Interviewer: The target is a winged helix-turn-helix transcriptional regulator from an unclassified Romboutsia, possibly just one domain of it: MKVNINVLGLDVNRDIDEIRIYHLIMQLIYKYDELEVSVALRELAEYTNLSLKKVRRIVDKLEQMEIIEIKRGKGKGSANTYKLKMD

The starting binder is a nanobody, numbered sequentially along its chain: QVQLVESGGGLVQAGGSLRLSCAASGFTIGDAIVWWYRQAPGKEREWVAAISKRRGRTWYADSVKGRFTISRDNAKNTVYLQMNSLKPEDTAVYYCNVFRRDSSGQFLFYWGQGTQVTVSA

Predicted structure:
């Protein structure tokens, strides 16, 4: 069964930046062959050409929607660790 | 065409062993990250073990470390969960979950149907 972005509660016309961030997280996990990926919000913003504030809001939204799990980094500029939520 | 089929569940006495299989068809299991999850009645689904695509790295939940071993046989297109020293609290339906990339570059998740494991005291 394929993952359908609309089934995740994201709309391709309304939530394109959320989909882009989610896709980047999936790409990093797959590329590094790990269960999780540690990446700073600043790096996510650079890769997607989005503001840091917008990226922070997006990852919080994805966590609230239970699309991802986040282990928050300590201190300023610390990387967060992201896991795909399988439930 | 894509299928995941878990098998190997059953009834076993505490201290016993079972080997679960997650057989894939329609894609190459060695190109996927694979998890085992379990769910006991009335409880949340819980992660058990995982195996990476090409390196064969493995990860385990603390509750199963030293007792369970995940492995892959690429020739049979199958991932295994060897469960030793089973306890009644291991009683659950066990599921495999696959994260892969298809030929178009799309990311895909698949769940199997589950296999029941029951461990009697």
């Amino acid at each position: 069964m394929k993952v359908n972005i609309n089934v995740l509660g994201l709309d391709v016309n309304r939530d394109i930046d959320e989909i882009r961030i989610y896709h980047l997280i999936m790409q990093l996990i797959y590329k590094y062959d790990e269960l999780e990926v540690s990446v700073a919000l600043r790096e996510l913003a650079e890769y997607t050409n989005l503001s840091l504030k917008k990226v922070r809001r997006i990852v919080d939204k994805l966590e609230q929607m239970e699309i991802i799990e986040i282990k928050r980094g300590k201190g300023k500029g610390s990387a967060n660790t992201y896991k795909l939520k399988m439930d | 065409q894509v299928q995941l089929v878990e098998s190997g569940g059953g009834l076993v006495q505490a201290g016993g062993s079972l080997r679960l299989s997650c057989a894939a068809s329609g894609f190459t299991i060695g190109d996927a990250i694979v998890w085992w999850y379990r769910q006991a009645p009335g409880k949340e689904r819980e992660w058990v073990a995982a195996i990476s695509k090409r390196r064969g790295r493995t990860w385990y939940a603390d509750s199963v470390k030293g007792r369970f071993t995940i492995s892959r046989d690429n020739a049979k297109n199958t991932v295994y969960l060897q469960m030793n020293s089973l306890k009644p609290e291991d009683t659950a339906v066990y599921y495999c979950n696959v994260f892969r990339r298809d030929s178009s570059g799309q990311f895909l998740f698949y769940w199997g149907q589950g296999t029941q494991v029951t461990v009697s005291a």

Where do they meet?

Designer: The nanobody covers a target helix bearing His23, Met26, Gln27 and Tyr30, the following loop of Asp33, Glu34 and Leu35, and both chain ends, including Met1 and Met86. All structures and outcomes here are computed predictions, not measurements.

Interviewer: What comes of Arg54Asn + Trp59Phe in CDR2? The backbone of Arg54 hydrogen-bonds to target Asp33, and Trp59 rests on target Leu35.

Designer: The pair is expected to reduce affinity sharply. No reliable pose emerges, so neither mutation can be singled out.

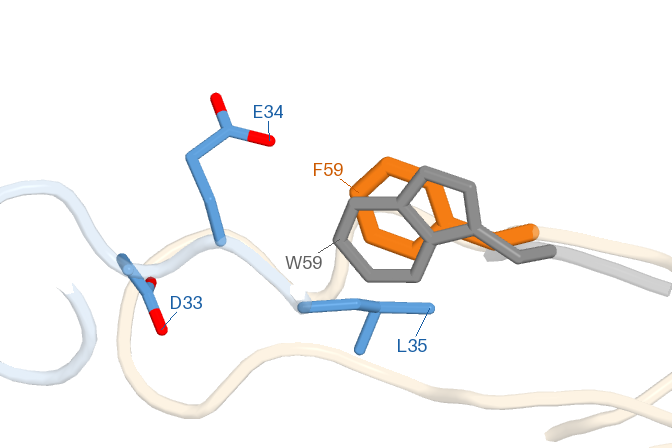
Trp59Phe near target Asp33, Glu34 and Leu35, with the old side chain gray, the new one orange and target residues blue. Throughout, dashed lines are the polar contacts of just the one model drawn; the description keeps to bonds found in a majority of the models.

Interviewer: And Ala50Tyr + Leu108Met? Ala50 in CDR2 touches target Leu35, while Leu108 in CDR3 touches target Lys2.

Designer: A large loss of affinity is predicted, with no dependable pose. Tyrosine adds far more bulk than the leucine-to-methionine swap, making it the likelier cause.

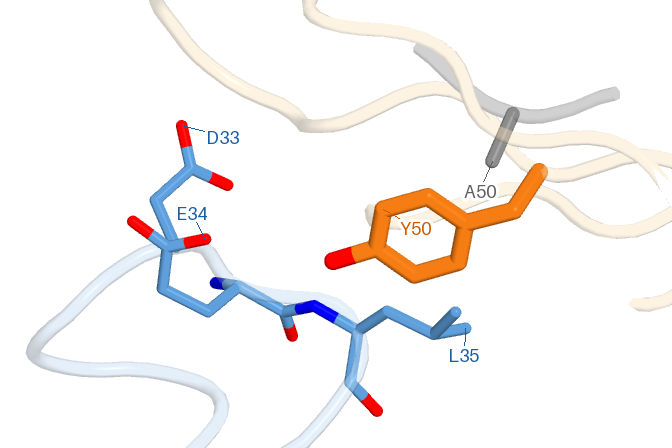
Ala50Tyr beside target Asp33, Glu34 and Leu35.

Interviewer: What about Ala50Tyr alone, at that same contact with target Leu35?

Designer: It too is expected to reduce affinity greatly, so this mutation is sufficient. The complex is unresolved, but there is probably no room for a ring where alanine's methyl group meets the leucine.

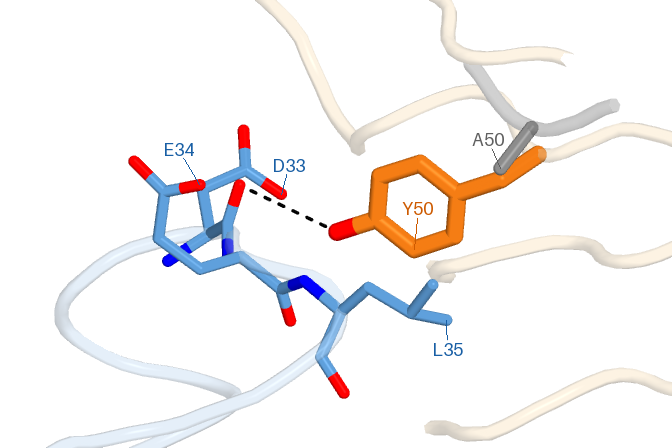
The single mutation Ala50Tyr, with target Asp33, Glu34 and Leu35.

Interviewer: Take Ile33Asn + Arg101Leu + Leu108Arg. Ile33 in CDR1 lies against target Asp33, Arg101 in CDR3 against target Tyr30, and Leu108 against target Lys2.

Designer: Predicted affinity falls steeply, and the binder has no clear placement. Arg108 might repel the target's lysine, though the other mutations could matter as much.

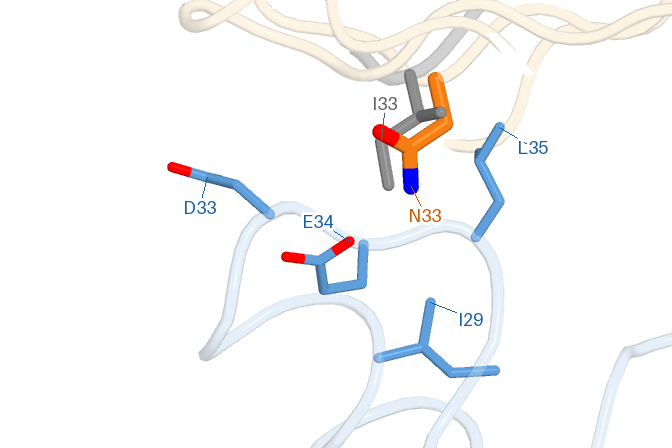
Ile33Asn near target Ile29, Asp33, Glu34 and Leu35.

Interviewer: How does Tyr110Asn fare? That CDR3 tyrosine leans on target Met1.

Designer: It is expected to enhance affinity, and this variant becomes the parent. Asn110 only grazes Met1. Elsewhere, framework Arg45 gains a salt bridge to target Asp87, and binder Arg55 meets target Asp33, adding a backbone hydrogen bond. Removing the ring may let the nanobody settle into these contacts.

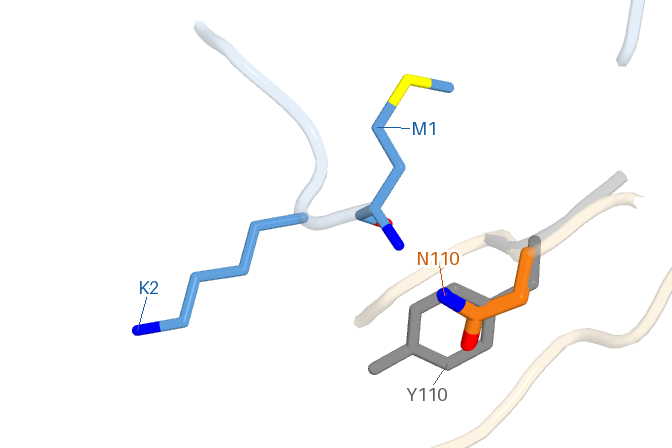
Tyr110Asn beside target Met1 and Lys2.

Interviewer: Consider Ala50Asn + Phe99Gly + Phe107Ile. Ala50 touches target Leu35. In CDR3, Phe99 covers target Met26, Ile29, Tyr30 and Leu84, and Phe107 covers target His23, Met26, Gln27 and Tyr30.

Designer: Together they are expected to reduce affinity severely, leaving no credible pose. Two rings leave a largely hydrophobic surface while a larger, polar group arrives beside Leu35. Any of these could contribute.

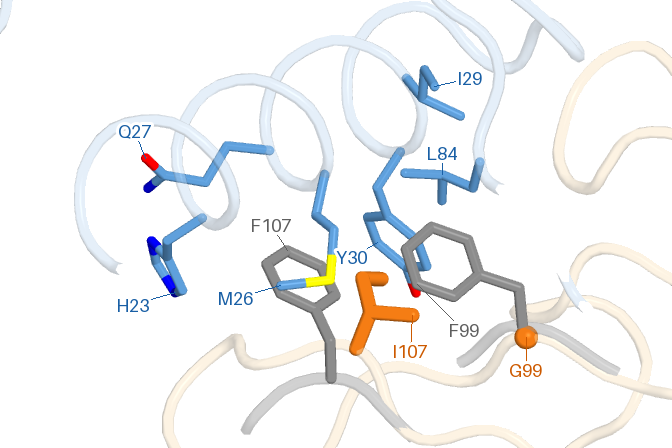
Phe107Ile and Phe99Gly, laid onto the parent's pose, with target His23, Met26, Gln27, Ile29, Tyr30 and Leu84.

Interviewer: What of Lys53Arg + Arg54Ala + Leu108Tyr? Lys53 in CDR2 packs and hydrogen-bonds with target Tyr30 and Asp33, also forming a salt bridge with the latter. Arg54 bonds to that aspartate through its backbone, and Leu108 touches target Lys2.

Designer: Predicted affinity rises, so all three are carried forward. Arg53 keeps the lysine's contacts and adds a hydrogen bond to the backbone of target Lys31, plausibly because its guanidinium offers more donors. Ala54 retains the backbone bond, which needs no long side chain, and Tyr108 still touches Lys2. The credit can't be divided.

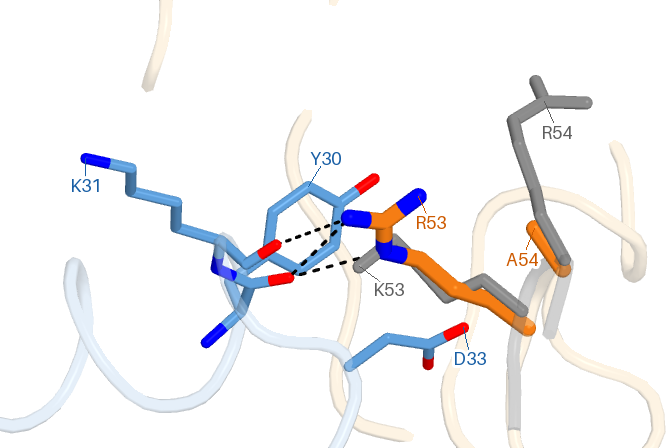
Lys53Arg and Arg54Ala with target Tyr30, Lys31 and Asp33.

Interviewer: And Trp35Met + Phe109Ile? Trp35 in CDR1 contacts target Leu35 and Met86. Phe109 in CDR3 contacts target Val3, Leu84 and Met86, and shares a backbone hydrogen bond with target Met1.

Designer: This pair is expected to enhance affinity and gives the new parent. Both new residues touch only Met86, and binder Arg53 loses its bond to target Lys31, so the contacts don't explain the gain. Perhaps smaller hydrophobic side chains fit more comfortably around the methionine.

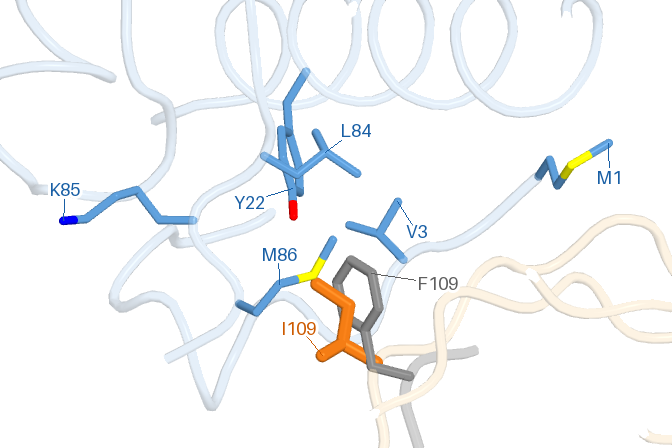
Phe109Ile with target Met1, Val3, Tyr22, Leu84, Lys85 and Met86.

Interviewer: What happens with Phe99Arg, where the ring sits among target Met26, Ile29, Tyr30 and Leu84?

Designer: Affinity is predicted to drop drastically, and no trustworthy pose remains. The likely reason is that arginine brings a charge into a hydrophobic patch with no acidic partner.

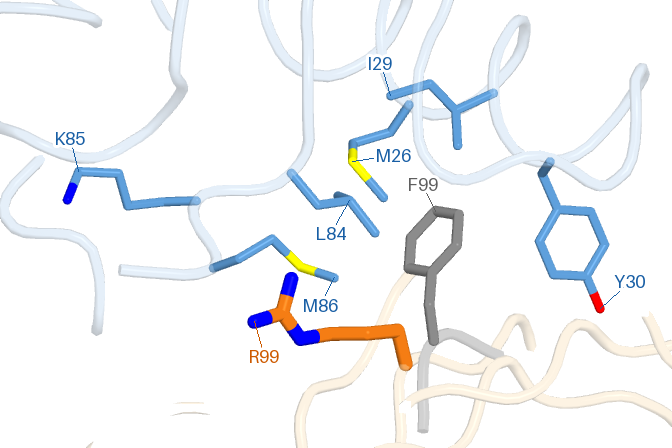
Phe99Arg among target Met26, Ile29, Tyr30, Leu84, Lys85 and Met86.

Interviewer: How about Arg53Lys + Asn97Lys? Arg53 packs and hydrogen-bonds with target Tyr30 and Asp33, and Asn97 in CDR3 touches target Met86.

Designer: Expect a large reduction in affinity. Lys53 keeps those contacts and restores the salt bridge to Asp33, while Lys97 bonds to the backbone of target Lys85. Around Met86, binder Met35 and Ile109 lose contact and Trp111 loses its hydrogen bond, although binder Tyr37 gains a bond and Trp47 a contact. Since earlier parents carried Lys53, I suspect Lys97 of disturbing this cluster.

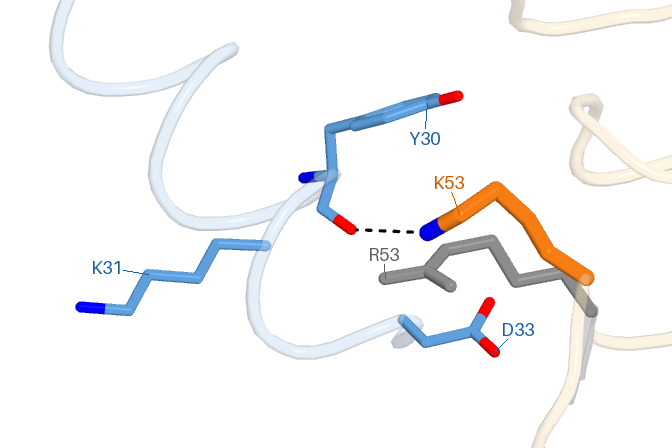
Arg53Lys with target Tyr30, Lys31 and Asp33.

Interviewer: Then Asp31Ile + Ala54Arg + Arg101Phe? Asp31 in CDR1 and Ala54 use their backbones to bond to target Tyr30 and Asp33, respectively. Arg101 lies against that tyrosine.

Designer: The variant is expected to reduce affinity. Both backbone bonds survive, and Phe101 spreads over target Met26, Gln27 and Tyr30. Other contacts form too, including one from binder Gly105 to target His23. But binder Met35 and Asn97 leave target Met86, and Phe107 leaves target Gln27. The gains may come at the cost of the fit around Met86.

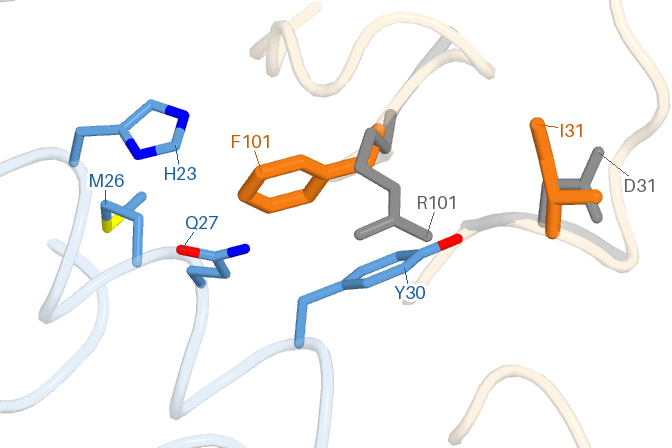
Arg101Phe and Asp31Ile with target His23, Met26, Gln27 and Tyr30.

Interviewer: What about Arg53Gly + Ser104His? Arg53 spans target Tyr30 and Asp33, whereas Ser104 in CDR3 has no consistent partner.

Designer: Much weaker binding is predicted, without a well-defined pose. Glycine removes the side chain's packing and hydrogen bonding and may loosen CDR2. That is the likelier cause, though His104 isn't cleared.

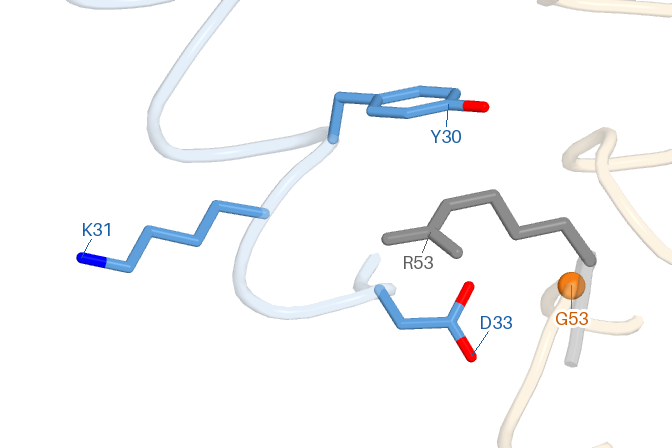
Arg53Gly near target Tyr30, Lys31 and Asp33.

Interviewer: Take Arg57Ala + Arg101Leu + Gln106Arg. Arg57 in CDR2 forms a salt bridge with target Glu34, Arg101 touches target Tyr30, and Gln106 in CDR3 brushes target Met1, Lys2 and Val3.

Designer: These are expected to reduce affinity substantially. Leu101 still touches Tyr30, but Ala57 loses the salt bridge and Arg106 puts a positive charge near Lys2. Binder Arg53 and Arg55 gain hydrogen bonds, while Trp111 loses its bond to target Met86 and Phe99 leaves target Ile29. Poorer charge matching is a plausible explanation.

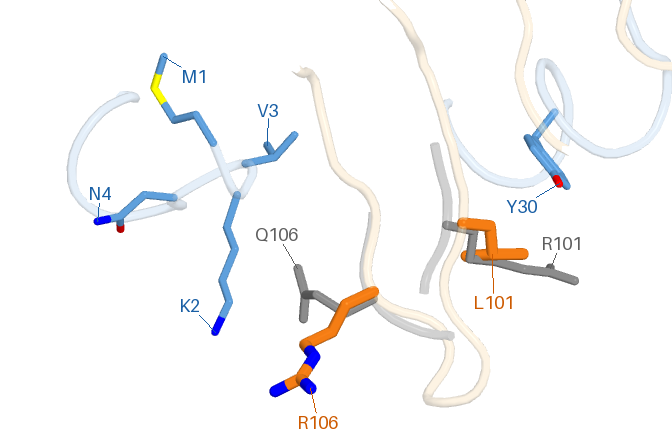
Gln106Arg and Arg101Leu with target Met1, Lys2, Val3, Asn4 and Tyr30.

Interviewer: And Ser52Arg + Arg101Gly + Gly105Ser? Ser52 in CDR2 skims target Asp33, Arg101 rests on target Tyr30, and Gly105 in CDR3 just reaches target His23.

Designer: The prediction is a steep loss of affinity, with no settled pose to explain it. Arg52 might crowd the acidic loop despite its complementary charge, or moving a glycine might reshape CDR3.

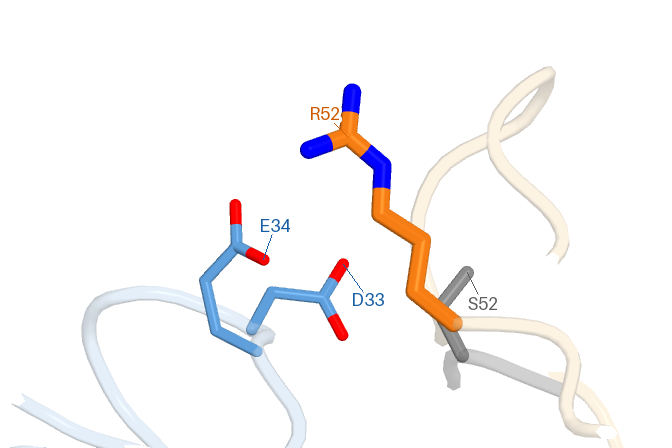
Ser52Arg beside target Asp33 and Glu34.

Interviewer: How does Trp59Phe + Arg101Lys + Phe107Leu do? Trp59 covers target Glu34 and Leu35, Arg101 touches target Tyr30, and Phe107 spans target His23, Met26, Gln27 and Tyr30.

Designer: Conservative as they are, they are expected to reduce affinity greatly. Lys101 keeps its contact, but Phe59 no longer reaches Glu34, Leu107 misses His23, and binder Asn97 leaves target Met86. The smaller side chains may cover too little surface.

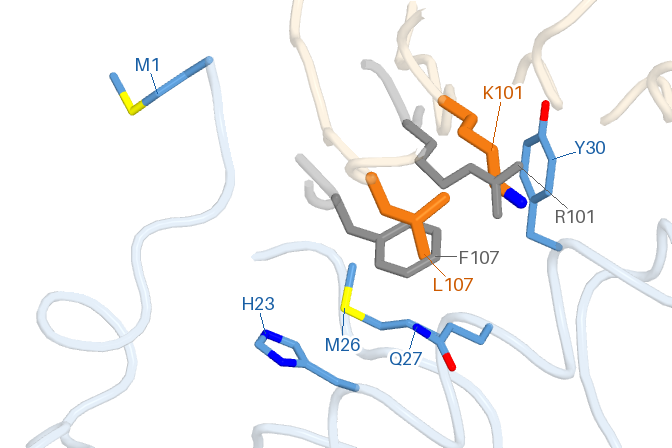
Phe107Leu and Arg101Lys with target Met1, His23, Met26, Gln27 and Tyr30.

Interviewer: What of Phe107Val alone, at that contact with target His23, Met26, Gln27 and Tyr30?

Designer: Predicted affinity falls sharply. Valine keeps the other three but misses His23. Binder Phe99 loses target Tyr30, Asn97 loses target Met86, and Trp111 loses its bond to that methionine. Binder Ile33 and Arg53 gain contacts, but Glu44 approaches the like-charged target Asp87. The ring probably helps set the whole pose, which fits the isoleucine and leucine variants too.

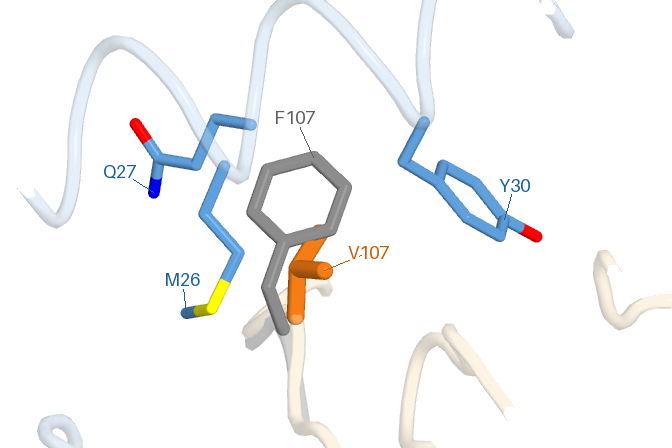
Phe107Val, with the old binder laid onto the new pose, beside target Met26, Gln27 and Tyr30.

Interviewer: Which design comes out best overall?

Designer: The one carrying Trp35Met + Lys53Arg + Arg54Ala + Leu108Tyr + Phe109Ile + Tyr110Asn. Its interface is modelled with confidence, and it is expected to bind much more strongly than the starting nanobody.

Its sequence is: QVQLVESGGGLVQAGGSLRLSCAASGFTIGDAIVMWYRQAPGKEREWVAAISRARGRTWYADSVKGRFTISRDNAKNTVYLQMNSLKPEDTAVYYCNVFRRDSSGQFYINWGQGTQVTVSA

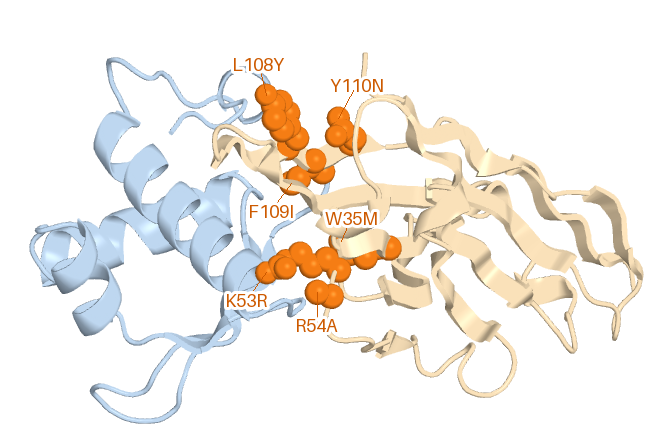
The final complex, with the target pale blue, the binder pale orange and side chains that differ from the start as orange spheres.

Interviewer: So what does this target want from a binder?

Designer: The predictions favor phenylalanines at binder positions 99 and 107, covering the helix around target Met26 and Tyr30. Single mutations support both.

At the target's Asp33 and Glu34 loop, they favor a long, basic residue at 53, with Arg55, Arg57 and Trp59 nearby, though that evidence comes from combined mutations and modelled contacts. Position 54 bonds through its backbone, so alanine serves, and position 50 is best kept small against target Leu35.

Around target Met86, they favor moderate hydrophobic side chains, Met35 and Ile109, alongside Asn97, Tyr37 and Trp111, with Arg45 pairing with target Asp87. Near target Met1, asparagine is preferred to tyrosine at 110.

Avoid a ring at 50, charge at 99 and smaller aliphatic residues at 107. More tentatively, avoid glycine at 53, lysine at 97 and positive charges facing target Lys2.